User: The target is an IS200 family transposase from Marinobacter, possibly just one domain of it, and the binder is an 89-residue minibinder.

Target: MPRTQRFCPAGIPQHIVQRGNNRQVIFRGNSDQAFYTNLMKNYAEEHRVSLHAWVLMDNHVHFLATPETDKSISLFMQAIGRRYVRYFNRRYDRTGSLWEGRFPLCQPSCPVGGFA

Starting binder: MSEEVKEILVKGVKNMKEAMKEEAKKNFPDEDYPDLKLEAFKRFFKSVLESKANFVLYYVDPNGDIKELTIKTEDFDVKELLELVGLEE

Where does it sit?

Reply: Against target strands that include His15, Ser50 to Leu56 and His62 to Leu64, and the loop around Pro13. All structures and effects here are computational: a prediction, not an assay, decides each outcome. Every trial mutates the template, the best binder so far.

User: What do p.Val56Ile and p.Val60Tyr do? Val56 grazes the target's Trp54 and Val55, while Val60 touches Trp54 and forms a backbone hydrogen bond with its His52.

Reply: The pair ranks about level with the template, which stays. Ile56 remains peripheral, and Tyr60 lies against target Leu51 and Trp54 without the hydrogen bond. New packing may offset that loss.

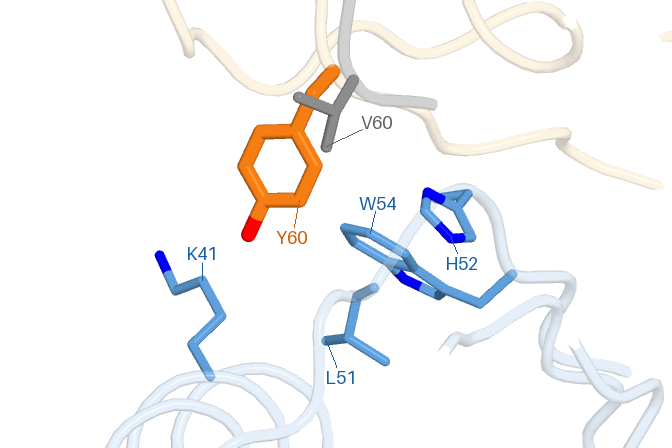
The site of p.Val60Tyr with target Lys41, Leu51, His52 and Trp54; close-ups show old side chains in gray, new ones in orange and target residues in blue. The close-ups each come from a single predicted structure, whose polar contacts are dashed; the text counts only contacts that most of the models share.

User: And p.Leu57Phe? This strand leucine only brushes target Ala53, Trp54 and Val55.

Reply: It is expected to reduce affinity sharply and is dropped. Phe57 presses on Ala53 and Val55, but the binder's Glu23 loses packing against target Ser50 and His52. The ring may be too bulky for the helix and strand to seat together.

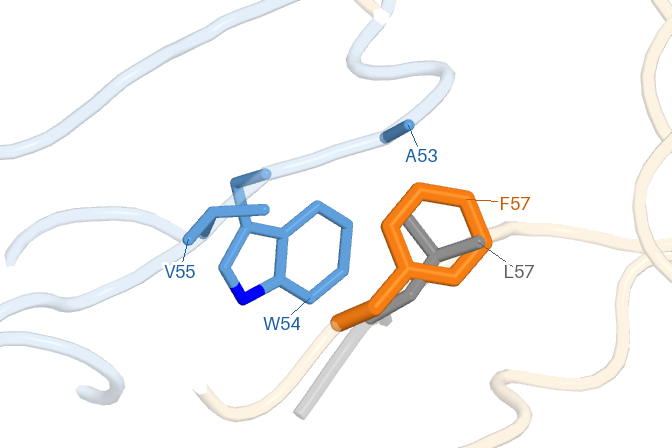
p.Leu57Phe beside target Ala53, Trp54 and Val55.

User: What about p.Phe44Tyr? From the second helix, Phe44 contacts target His15, Ala53, Trp54, His62, Phe63 and Leu64.

Reply: That ranks far lower and is discarded. No reliable bound arrangement emerges, so there are no new contacts to read. Presumably this enclosed spot has no room or partner for a hydroxyl.

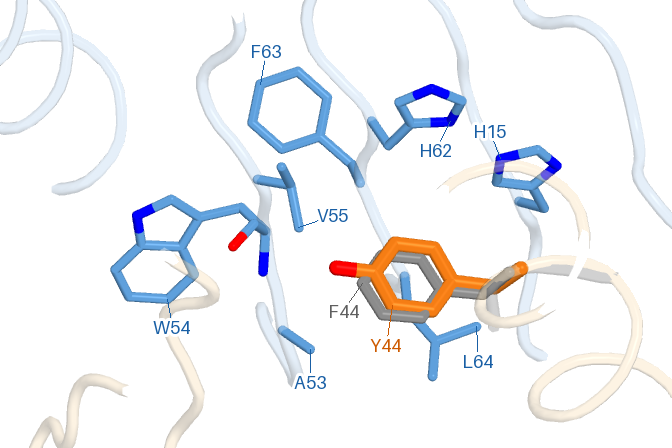
p.Phe44Tyr among target His15, Ala53 to Val55 and His62 to Leu64.

User: How about p.Arg43Ser with p.Tyr58Asn? Arg43 touches target His15; Tyr58 rests on target Trp54 and pairs with its backbone.

Reply: They are predicted to impair binding, so the template holds. Ser43 hydrogen-bonds to His15, but the binder shifts, and Asn58 bonds to the backbone of target Leu51 and His52 instead. The strand pairing seems to slip, though neither mutation can be blamed separately.

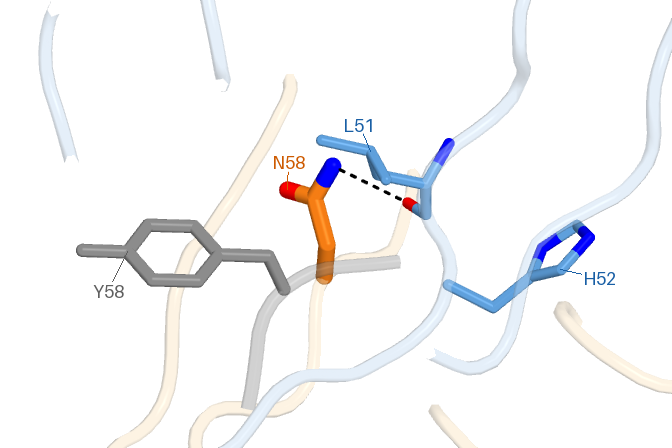
p.Tyr58Asn near target Leu51 and His52, with the old binder overlaid on the new pose.

User: What if p.Arg43Glu alone replaces that arginine against target His15?

Reply: This ranks higher and becomes the template. Glu43 still touches His15, so contacts don't explain the gain. Perhaps a long, positive side chain is unwelcome there.

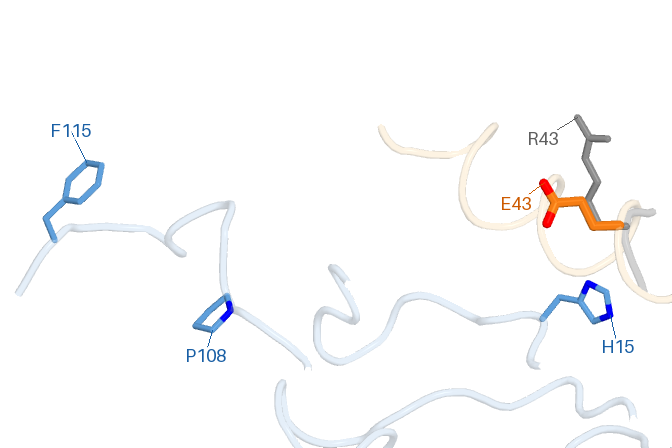
p.Arg43Glu with target His15, Pro108 and Phe115.

User: Then p.Glu43Pro, at the same His15 contact?

Reply: Predicted binding is essentially unchanged, and Glu43 stays. Proline hardly reaches His15, which suggests that removing arginine mattered more than adding an acid.

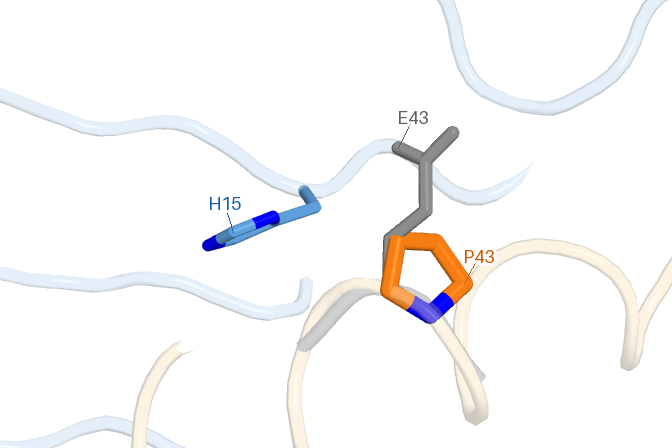
p.Glu43Pro next to target His15.

User: What of p.Phe41Ile and p.Tyr59Arg? Phe41 meets target Leu64, and Tyr59 meets target Ala53.

Reply: By the model, this binder is less likely to bind, and it is set aside. Ile41 scarcely reaches Leu64, Arg59 finds no stable partner, and the binder moves. Losing either nonpolar contact could be responsible.

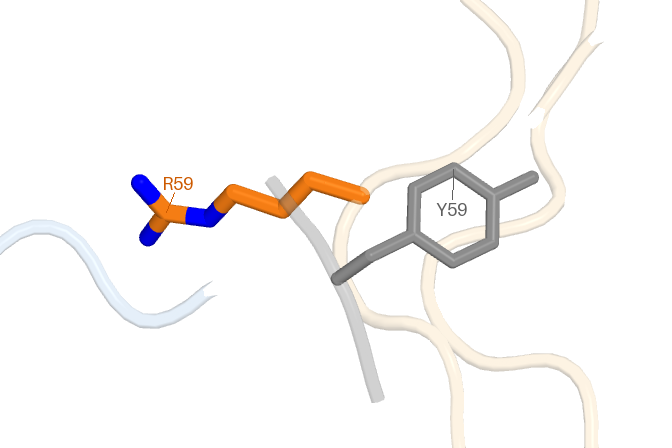
p.Tyr59Arg, with the old binder overlaid on the new pose and no target residue close enough to draw.

User: And p.Tyr58Leu, where tyrosine covers target Trp54 and bonds to its backbone?

Reply: It ranks worse and isn't kept. Leu58 preserves both interactions, so the cause isn't obvious. A flat aromatic ring may fit tryptophan better than a branched chain does.

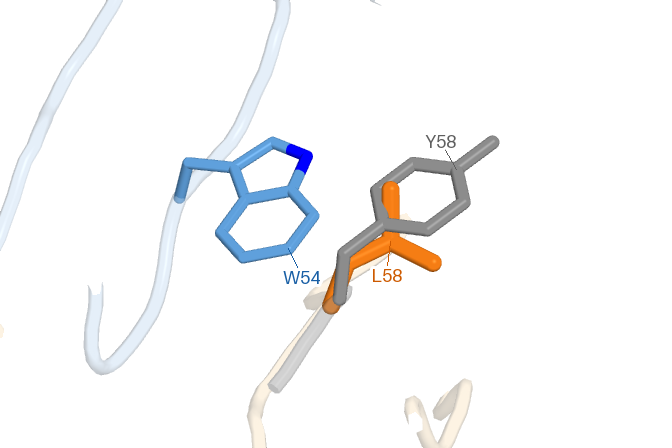
p.Tyr58Leu against target Trp54.

User: How do p.Asn27Thr and p.Val60Phe fare? Asn27 has no lasting target contact, and Val60 has its backbone bond to target His52.

Reply: The ranking hardly moves, so neither is adopted. Thr27 reaches target Ala10, while Phe60 trades the bond for packing on target Leu51 and Trp54. As with tyrosine, a ring at 60 appears merely tolerated.

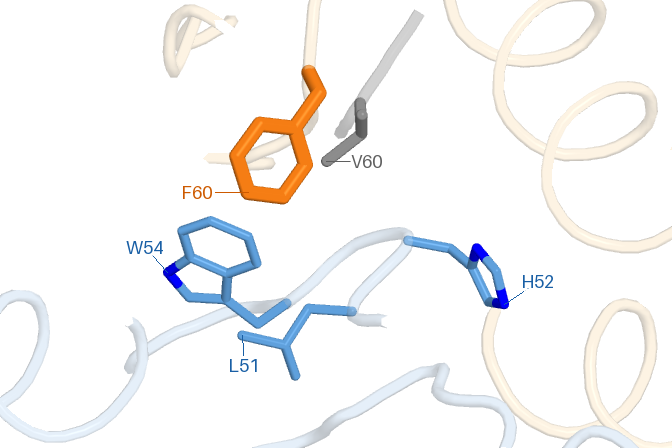
p.Val60Phe with target Leu51, His52 and Trp54.

User: What about p.Phe41Met plus p.Ser47Glu? Phe41 lies on target Leu64, and Ser47 skims target His15 and His62.

Reply: Together they are expected to enhance affinity, and both enter the template. Met41 keeps the Leu64 contact, and Glu47 settles against His15. Methionine's flexibility or glutamate's reach could help, but their contributions aren't separated.

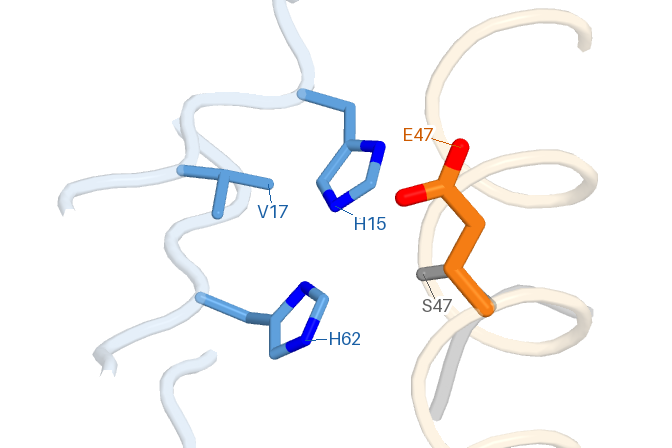
p.Ser47Glu near target His15, Val17 and His62.

User: And p.Lys37Ala? That helix lysine now only grazes target Pro13.

Reply: It is predicted to improve binding and is carried forward. Ala37 also just brushes Pro13, but the binder's Phe28 gains contacts with target Ser50, Thr66 and Glu68, while its Met20 leaves Pro13. Trimming the lysine may let the Phe28 loop settle closer.

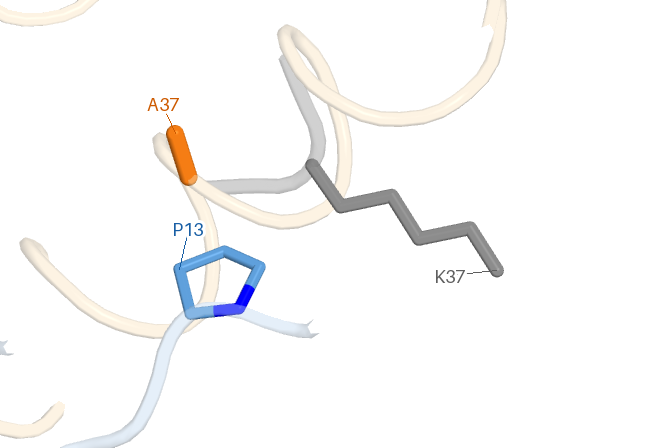
p.Lys37Ala beside target Pro13.

User: What happens with p.Tyr33Phe and p.Tyr58Phe? In this template, Tyr33 touches target Pro13 and Thr66 and hydrogen-bonds to His52 and Thr66. Tyr58 still sits on target Trp54.

Reply: The pair ranks lower and is left out. Phe58 keeps its interactions, but Phe33 has no stable contact, and the binder's Phe28 loses its recent gains. The missing hydroxyl at 33 is the likelier cause, though this trial doesn't isolate it.

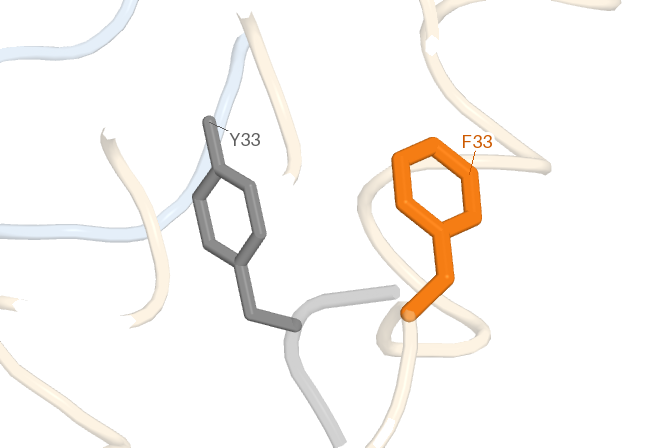
p.Tyr33Phe, with the old binder overlaid on the new pose and no target residue near enough to show.

User: And p.Tyr59Phe, on target Ala53?

Reply: Expected affinity is about the same, so Tyr59 remains. Phe59 still covers Ala53, suggesting the hydroxyl is dispensable. The binder's Phe28 loses those same contacts here, so they may not be essential.

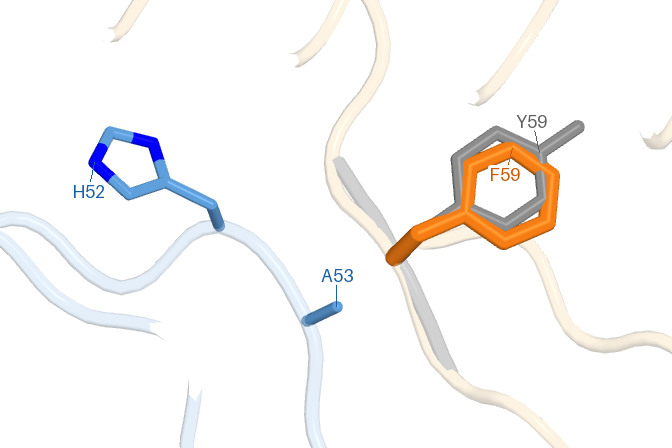
p.Tyr59Phe with target His52 and Ala53.

User: What does p.Ile66Thr do? Ile66, on the binder's second strand, leans on target Trp54.

Reply: The design is much less likely to bind, by the model, and the template stands. Thr66 loses steady contact, the binder shifts, and its Glu23 no longer hydrogen-bonds to target Ser50. A smaller, polar side chain probably covers Trp54 poorly.

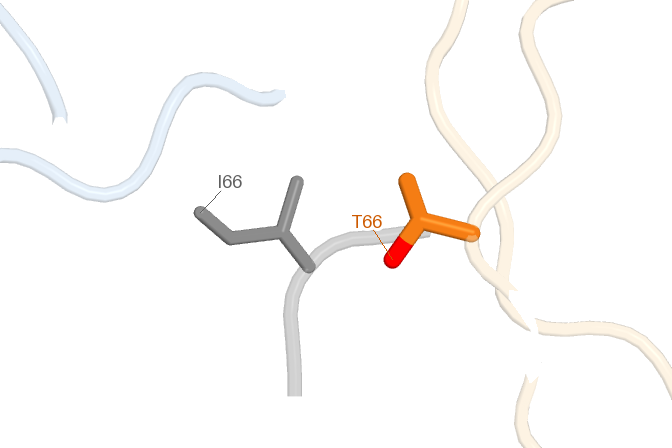
p.Ile66Thr, with the old binder overlaid on the new pose and no target residue within drawing range.

User: How about p.Pro29Lys with p.Tyr58Phe? Pro29 is a loop residue with no regular target partner, and Tyr58 lies on target Trp54.

Reply: They rank roughly even with the template and aren't retained. Lys29 stays unengaged, and Phe58 keeps the packing and backbone bond. The ring seems sufficient at 58, strengthening the case that Tyr33 explained the earlier loss.

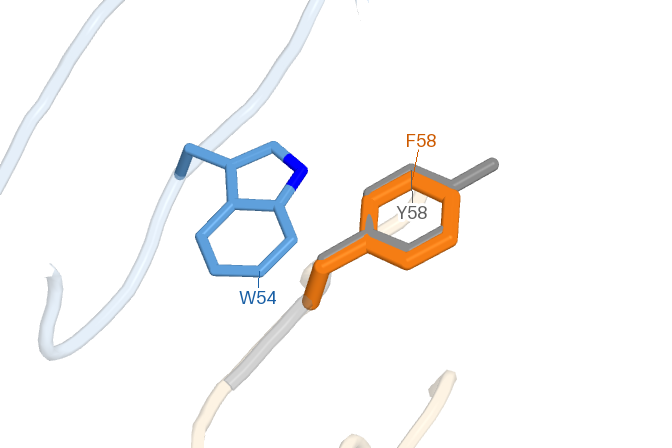
p.Tyr58Phe against target Trp54.

User: And p.Phe44Met with p.Tyr58Phe? Phe44 fills the space between target His15, Ala53, Trp54 and His62 to Leu64, while Tyr58 meets Trp54.

Reply: These are predicted to impair binding severely and are not kept. Phe58 holds its contacts, but Met44 reaches only His15, His62 and Leu64. Since Phe58 was tolerated alongside Lys29, an underfilled pocket at 44 is the probable cause.

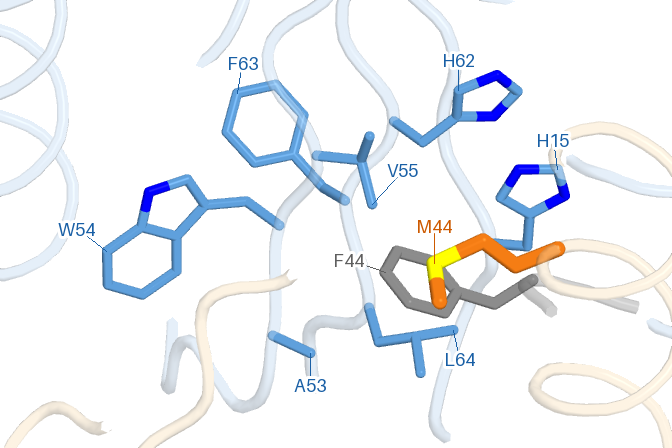
p.Phe44Met among target His15, Ala53 to Val55 and His62 to Leu64.

User: What about p.Met16Ile with p.Ile66Thr? Met16, in the first helix, touches target Ala53, and Ile66 touches target Trp54.

Reply: The combination ranks far worse, leaving the template as it is. The binder shifts, Ile16 moves to target His52, and Thr66 again lacks a partner. Because p.Ile66Thr alone caused a large drop, Ile16's own effect is unclear.

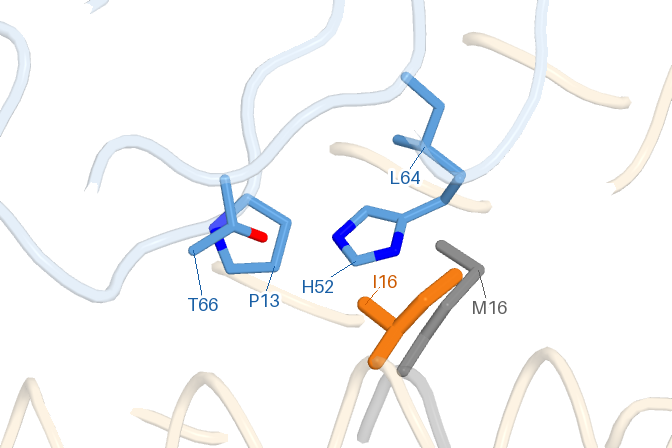
p.Met16Ile with target Pro13, His52, Leu64 and Thr66, the old binder overlaid on the new pose.

User: Which design is best overall?

Reply: The one carrying p.Lys37Ala, p.Phe41Met, p.Arg43Glu and p.Ser47Glu, all in the second helix. It ranks far higher than the start, with a confidently predicted interface.

Its sequence: MSEEVKEILVKGVKNMKEAMKEEAKKNFPDEDYPDLALEAMKEFFKEVLESKANFVLYYVDPNGDIKELTIKTEDFDVKELLELVGLEE

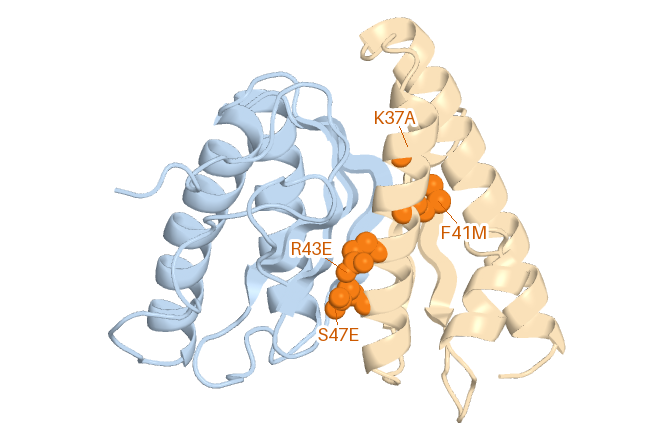
The whole final complex, with the target pale blue, the binder pale orange and side chains that differ from the start as orange spheres.

User: So what does this target want from a binder?

Reply: The predictions favor a nonpolar center: phenylalanine at binder position 44, with an aromatic ring at 58 and isoleucine at 66 against target Trp54. The backbone at 58 pairs with that same residue. Tyr33 appears to need its hydroxyl for target His52 and Thr66, whereas either tyrosine or phenylalanine serves at 59.

Around that center, they favor alanine at 37, replacing arginine at 43, and Met41 together with Glu47. Position 60 seems permissive. They disfavor tyrosine or methionine at 44, phenylalanine at 57, leucine at 58 and threonine at 66.